Student: What kind of surface does the binder cover on this target, a DUF4019 domain-containing protein from Paenibacillaceae? These are the starting sequences.

Target: MRKSYLKEIVYTLLCGSVIIMSGCTATSTNGNVNNDQPMQRQSKISVEEAETLKELADVWANALKTRDGKPRYEMMSEQAKEKFKQEQIGRSGEDWNFIIGDSSPWVVDYEINMEGMTATITYLTETSEPAKYSMQETVTFIKEQDTFVVDTYQTIF

Starting 66-residue minibinder: QPQYQFSPEELERIRKAMEKYYAAKRKGKNEEELLADVIKELPGVPPQLIIFMLFFGHVPPPPPPQ

A model of the two together, with the target as the first chain:
């Protein structure tokens, strides 16, 4: 399951190059529309774009379940990457890494609510006792050069 | 599901405890002992929330302005 999502997300994140350039998208004159990139799109998006954003949000959420922040980093804007770096430096010092989450509590599941280009993710966690806490994130996507990236994210306790 | 809200005074105590945790962790001190210290220092904060805050390097936001 998770490998399928990563594969689809890699397609989407690289899609600017693969899907569009292969002509499986509607780009018949590749040079003309190859960078048809609305800088930031409002909540009015196509069905295909909504499906792509949902898949990206799933990769984002699953990253916490697997405790690996690298898939998150790879879909971030430069602004979001800088925030992530500062957060990781605060946790692990100047030799920061991509490790996120911890062994306890652990994420057992998550629920994603999409509203346009914003995802609200609710994580369900467990410890050795029944899960008593949830944590939410809001994640906002923007479109850069034919791909979607995460521009902002914020934890809501 | 409920969201936590803390007074500004509580948030300051939390931030200070987290800073001590990270500074000691960077010096190679034992993380289990450091976590136990934070839990002991913040008895009014659920331990699972402490773990989440240390995970993300974040505290809950202050209450919204009125």
């Amino acid at each position: 399951m998770r490998k399928s999502y990563l594969k689809e997300i890699v397609y989407t994140l690289l899609c600017g190059s693969v899907i569009i350039m292969s002509g499986c998208t509607a780009t018949s004159t590749n040079g003309n529309v190859n960078n048809d990139q609305p800088m930031q799109r409002q909540s009015k998006i196509s069905v295909e774009e909504a499906e792509t954003l949902k898949e990206l949000a799933d990769v984002w959420a699953n990253a916490l379940k697997t405790r690996d922040g690298k898939p998150r980093y790879e879909m971030m804007s430069e602004q979001a990457k800088e925030k992530f770096k500062q957060e990781q430096i605060g946790r692990s010092g100047e030799d920061w890494n991509f490790i996120i989450g911890d062994s306890s509590p652990w994420v057992v599941d998550y629920e994603i609510n999409m509203e346009g280009m914003t995802a609200t993710i609710t994580y369900l966690t467990e410890t050795s006792e029944p899960a008593k806490y949830s944590m939410q994130e809001t994640v906002t996507f923007i479109k850069e050069q034919d791909t979607f990236v995460v521009d902002t994210y914020q934890t809501i306790f | 599901q409920p969201q936590y809200q803390f007074s500004p005074e509580e948030l300051e105590r939390i931030r200070k405890a987290m800073e001590k945790y990270y500074a000691a962790k960077r010096k190679g001190k034992n993380e289990e002992e450091l976590l136990a210290d934070v839990i002991k220092e913040l008895p009014g904060v659920p331990p699972q929330l402490i773990i989440f805050m240390l995970f993300f390097g974040h505290v809950p936001p202050p209450p919204p302005p009125q």

Tutor: It spans strands, neighbouring helices and loops, and the target's C-terminal end. All structures and binding effects here are inferred by computation, not observed. The starting design has no reliable pose on the target.

Student: What happens with Leu49Ser, Ile51Val and Phe56Pro in the binder's third helix?

Tutor: Together they are predicted to weaken binding. Neither design has a dependable pose, so contacts cannot explain it, though all three mutations remove hydrophobic bulk and proline tends to disrupt helices.

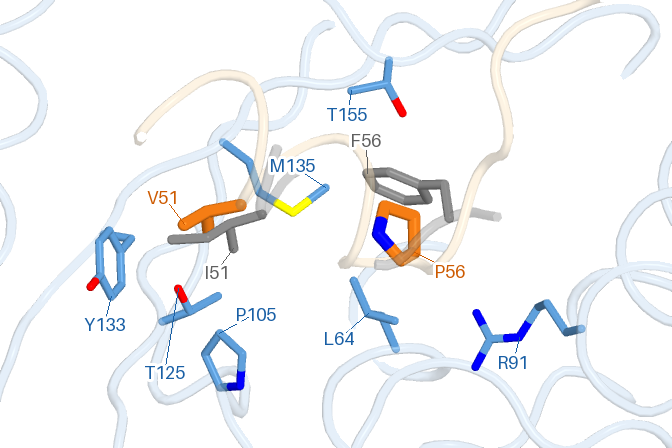
Phe56Pro and Ile51Val near target Leu64, Pro105 and Met135, with the old binder laid onto the new pose, old side chains in gray, new ones in orange and target residues in blue. In every panel, a dashed line is a polar contact in that particular model; only those that persist from model to model count as bonds in the text.

Student: And Gln48Leu, in the same helix?

Tutor: The modelled interaction is essentially unchanged. Placement stays uncertain with either the amide or the hydrophobic side chain, and the starting design remains the running best.

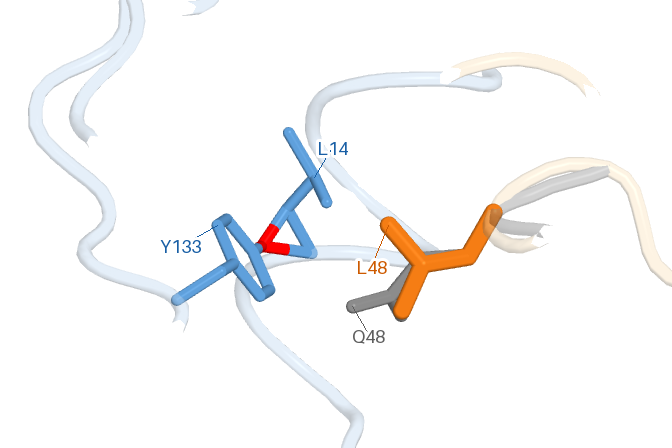
Gln48Leu with target Leu14 and Tyr133, the old binder laid onto the new pose.

Student: What about Leu35Gln in the second helix?

Tutor: This variant is expected to be a stronger binder. A credible pose emerges, with Gln35 hydrogen bonding to the backbone of target Ser104. Leucine's side chain cannot do that, so the amide plausibly helps anchor the binder on this loop. The variant becomes the running best.

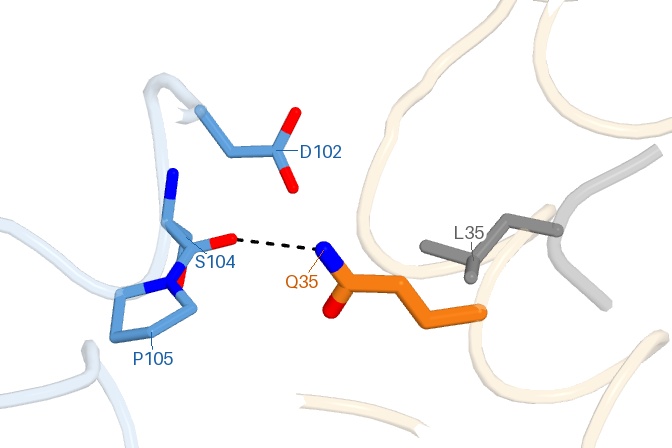
Leu35Gln beside target Asp102, Ser104 and Pro105.

Student: Suppose we add Tyr4His and Pro61Lys in the binder's loops, and Lys25Arg in its first helix.

Tutor: Predicted binding stays about level, although the pose shifts. His4 keeps tyrosine's packing on target Phe157 and adds a hydrogen bond to its backbone, while Lys61 just brushes target Gln154. Arg25 retains the salt bridge to target Asp102, but loses the hydrogen bond to the target's Gly101 backbone and approaches its like-charged Arg91. Binder Tyr21 and His58 also lose contacts. Gains and losses may cancel, and nothing is carried forward.

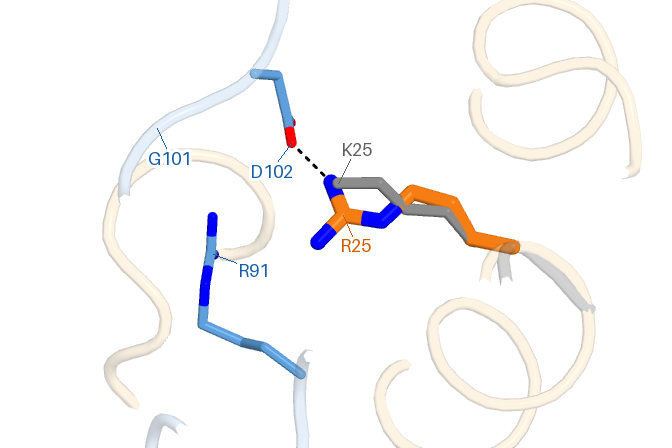
Lys25Arg with target Arg91, Gly101 and Asp102, the old binder laid onto the new pose.

Student: How do Tyr21Ile, Phe52Met and Phe55Glu fare?

Tutor: The modelled interface deteriorates sharply, leaving no reliable pose. In the running best, Tyr21 hydrogen bonds to target Asp102, Phe52 rests on target Tyr133 and Met135, and Phe55 lies against a patch including target Leu64, Pro105 and Met135. A charge on that hydrophobic patch could be costly, but the three effects cannot be separated.

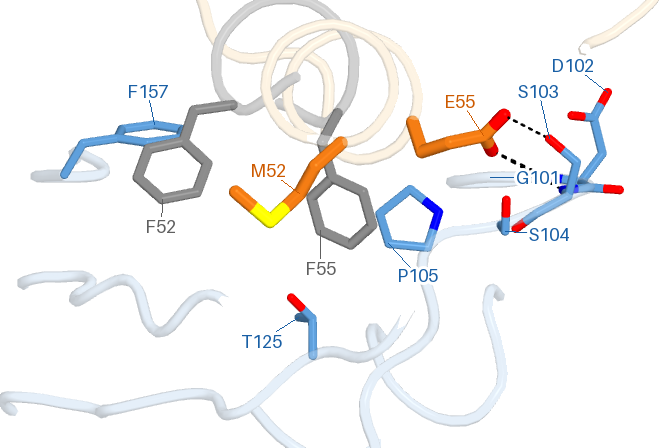
Phe55Glu and Phe52Met with target Asp102, Pro105, Thr125 and Phe157.

Student: What does Tyr22Lys do alone?

Tutor: It is predicted to weaken binding greatly, and the pose becomes uncertain. Tyr22, in the first helix, packs against target Arg91. An aromatic ring suits arginine's flat, positive group, whereas lysine probably forfeits that packing and adds repulsion.

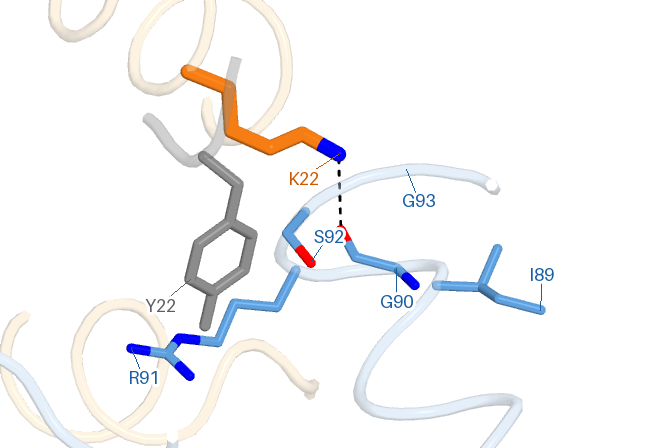
Tyr22Lys beside target Gly90, Arg91 and Ser92.

Student: And Arg26Tyr with Ile51Leu and Phe56Tyr?

Tutor: The modelled interaction gets weaker, with no trustworthy placement. On the target, Arg26 hydrogen bonds to the Arg91 backbone, Ile51 sits on Pro105, and Phe56 packs on Leu64, Met135 and Thr155. Losing arginine's donor group or altering either hydrophobic fit could be responsible.

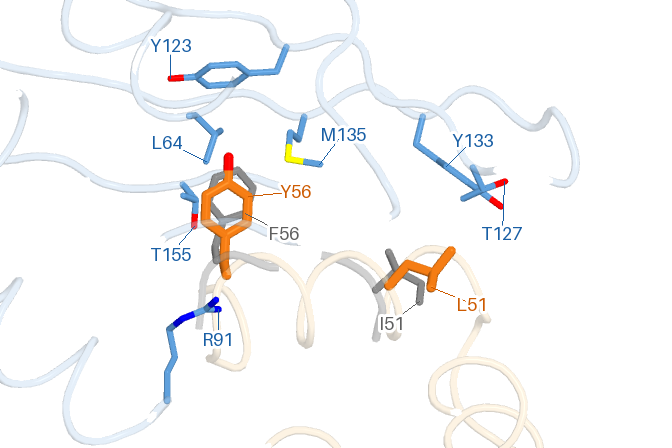
Phe56Tyr and Ile51Leu with target Leu64, Tyr123, Tyr133 and Met135.

Student: What if Ile51Leu is paired with Val59Phe?

Tutor: That variant is expected to be a weaker binder, and its pose is unresolved. Val59, in the binder's tail, only grazes target Phe157, and a larger ring yields no dependable contact. Ile51Leu recurs, hinting that shape matters against target Pro105, but it is not isolated.

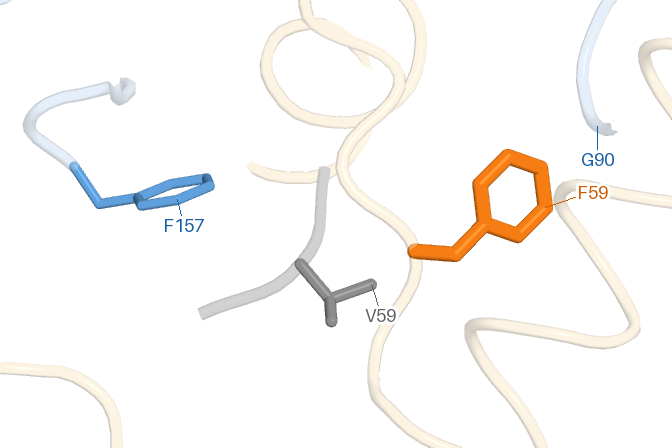
Val59Phe near target Gly90 and Phe157, the variant laid onto the earlier design's pose.

Student: What comes of Lys25Tyr?

Tutor: Predicted binding hardly moves. Lysine's salt bridge to target Asp102 and hydrogen bond to the target's Gly101 backbone give way to glancing contacts, and binder Tyr21 loses its bond to Asp102 too. The salt bridge therefore seems dispensable, perhaps because exposed charges gain little by pairing. Lysine stays for now.

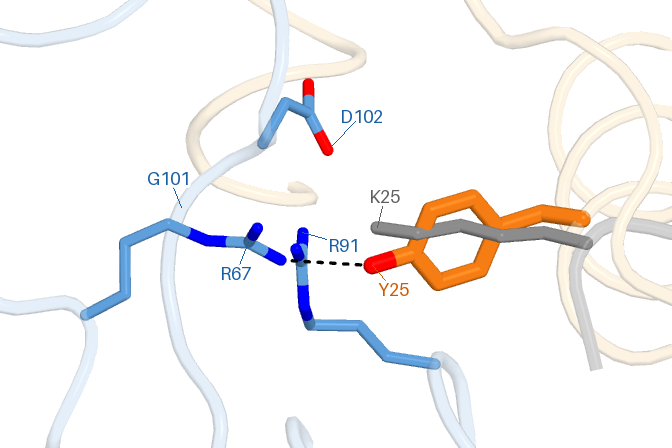
Lys25Tyr among target Arg67, Arg91, Gly101 and Asp102.

Student: How about Tyr22Ile with Pro60Leu?

Tutor: The modelled interaction gets much weaker, and no convincing pose remains. The mutations remove the ring against target Arg91 and the tail proline against target Phe157. Isoleucine is uncharged, so the result fits a need for the ring itself at binder position 22, although Pro60Leu may contribute.

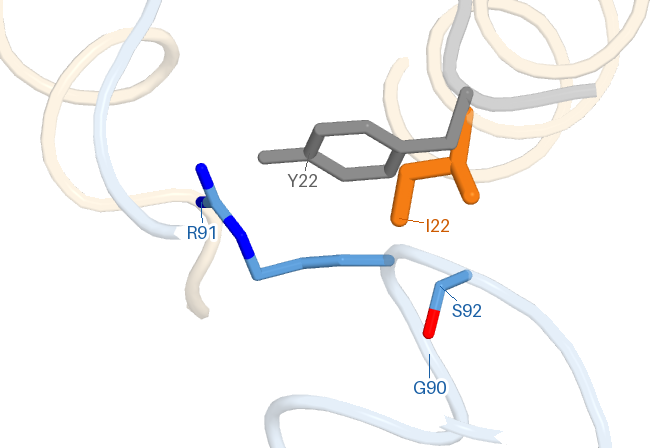
Tyr22Ile near target Gly90, Arg91 and Ser92, the variant laid onto the earlier design's pose.

Student: And Lys25Arg together with Phe55Met?

Tutor: The modelled interface improves. Arg25 keeps the salt bridge to target Asp102, despite nearby target Arg67 and Arg91. Met55 packs on target Leu64 and Thr125, a narrower set of partners than phenylalanine's, and its backbone still hydrogen bonds to target Arg91. A flexible hydrophobic chain may fit more comfortably, but the contacts do not clearly explain the gain or assign it to either mutation. Both enter the running best.

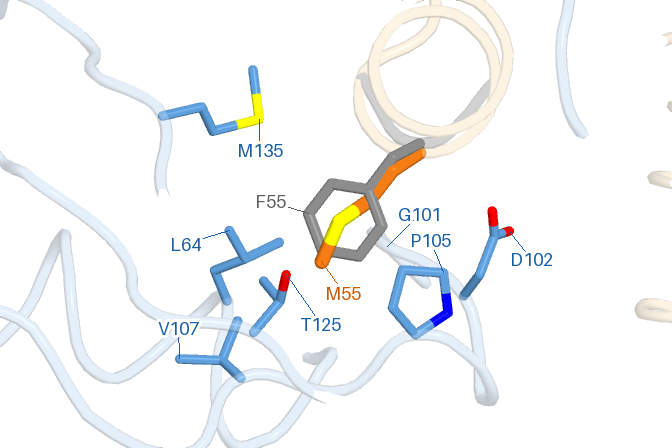
Phe55Met with target Leu64, Pro105, Thr125 and Met135.

Student: What about Glu31Asp and Glu32Tyr in the second helix?

Tutor: They are predicted to weaken binding. Glu31 hydrogen bonds to the backbone of target Ser103 and Ser104, while the shorter Asp31 keeps only a bond to the Ser103 side chain and remains near the target's like-charged Asp102. Tyr32 still packs on target Ser104 but loses glutamate's hydrogen bond to it. Nearby binder residues also repack. This target loop appears to favor long, polar partners.

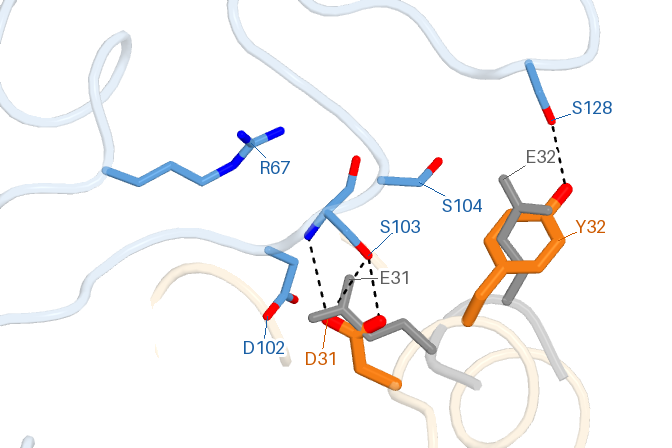
Glu31Asp and Glu32Tyr with target Asp102, Ser103, Ser104 and Ser128.

Student: What happens with Phe52Gln, Pro61Lys and Pro63Ala?

Tutor: This variant is expected to be a much stronger binder. Phe52 lies on target Tyr133, Ser134 and Met135. Gln52 keeps the Met135 contact, reaches target Thr155 and Phe157, and hydrogen bonds to the backbone of target Ile156. Binder Met55 also gains packing on target Gly101 and Met135, though it leaves Thr125. Binder positions 61 and 63 make no lasting contact before or after, so glutamine's mix of packing and hydrogen bonding is the likeliest explanation, without being isolated. All three join the running best.

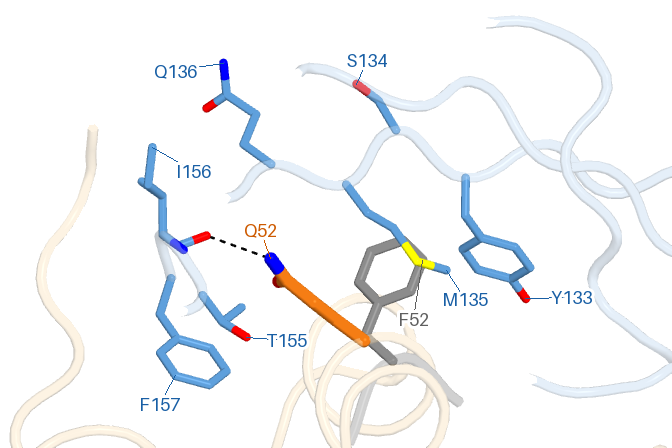
Phe52Gln with target Tyr133, Met135, Thr155, Ile156 and Phe157.

Student: And Gln3Phe with Gln48His?

Tutor: The modelled interaction is about as strong as before. Binder position 3 has no steady contact either way. His48 preserves packing on target Tyr133 but drops the hydrogen bond to the target's Ser134 backbone, suggesting that bond matters little. Neither mutation is kept.

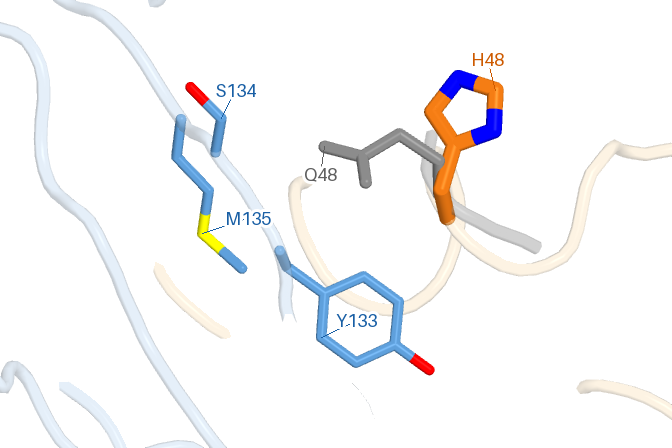
Gln48His beside target Tyr133, Ser134 and Met135.

Student: What does Met53Ile do in the third helix?

Tutor: It is predicted to weaken binding substantially. Both side chains pack on target Phe157, but binder Met55 loses contact with target Gly101, and binder His58 with target Thr155. Isoleucine branches close to the backbone and may disturb how the helix sits, though these modest changes do not fully explain so large an effect.

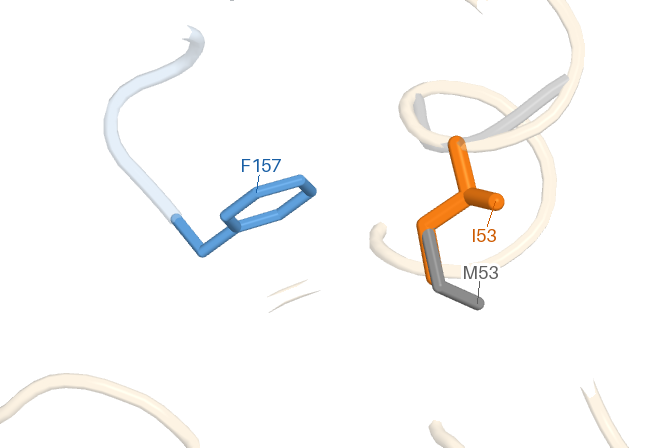
Met53Ile against target Phe157.

Student: How do Tyr4His and Tyr22Phe fare?

Tutor: The modelled interface deteriorates. Phe22 still packs on target Arg91, but His4 loses tyrosine's contact with target Phe157. Binder Gln52 and Met53 leave that ring too, despite new packing by Met55 and His58. Looser contact around Phe157 may be the cost, but Tyr4His appears earlier in a neutral variant, so the missing hydroxyl at binder position 22 could also matter.

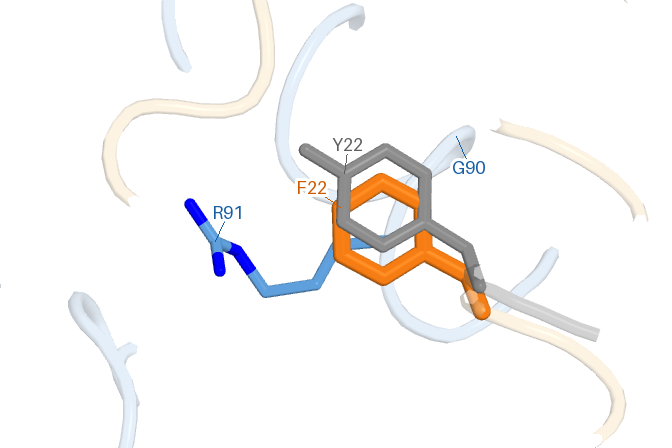
Tyr22Phe beside target Gly90 and Arg91.

Student: And Tyr22Phe combined with Gln48His and Met53Ile?

Tutor: The variant is expected to be a far weaker binder. The three positions keep their packing on target Arg91, Tyr133 and Phe157 respectively, but the pose shifts. His48 loses the bond to target Ser134, and binder Tyr21, Arg25 and Arg26 lose hydrogen bonds to target Asp102, Gly101 and Arg91. Met53Ile could account for much of this, given its predicted effect alone.

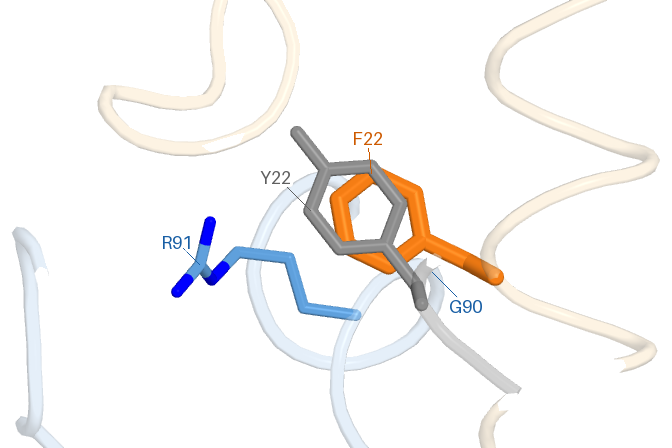
Tyr22Phe with target Gly90 and Arg91.

Student: Which design is best overall?

Tutor: The one carrying Lys25Arg, Leu35Gln, Phe52Gln, Phe55Met, Pro61Lys and Pro63Ala. It has a confidently modelled interface and is predicted to bind far more strongly than the start.

Final design: QPQYQFSPEELERIRKAMEKYYAARRKGKNEEELQADVIKELPGVPPQLIIQMLMFGHVPKPAPPQ

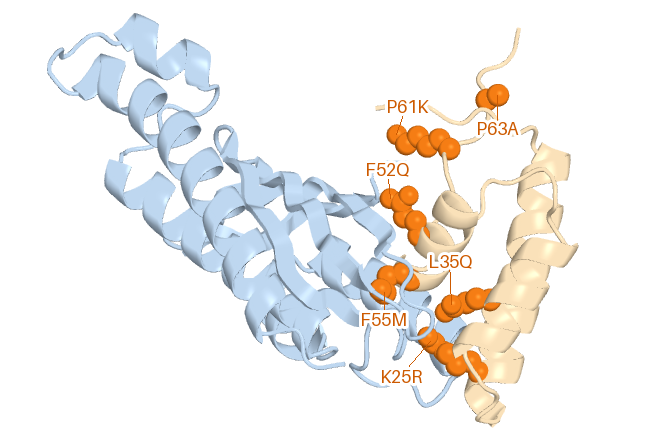
The final complex, with the target in pale blue, the binder in pale orange and side chains that differ from the start as orange spheres.

Student: So what does this target want from a binder?

Tutor: The predictions favor long polar side chains that reach the target's backbone: Gln35 and Glu31 at its Ser103 and Ser104 loop, supported by Glu32, with Arg26 at its Gly90 and Arg91, and Gln52 at its Ile156. They favor hydrophobic Ile51, Met55 and Phe56 over the target's Pro105, Met135 and Leu64 patch, Tyr22 against target Arg91, and unbranched Met53 beside target Phe157, which binder Tyr4 and Pro60 also touch. Binder positions 3, 25 and 48 look more tolerant.

The clearest things to avoid are lysine at binder position 22 and isoleucine at 53. With less certainty, since those mutations come in groups, the predictions also disfavor charge at 55, proline at 56, leucine at 51 and replacing the glutamates at 31 and 32.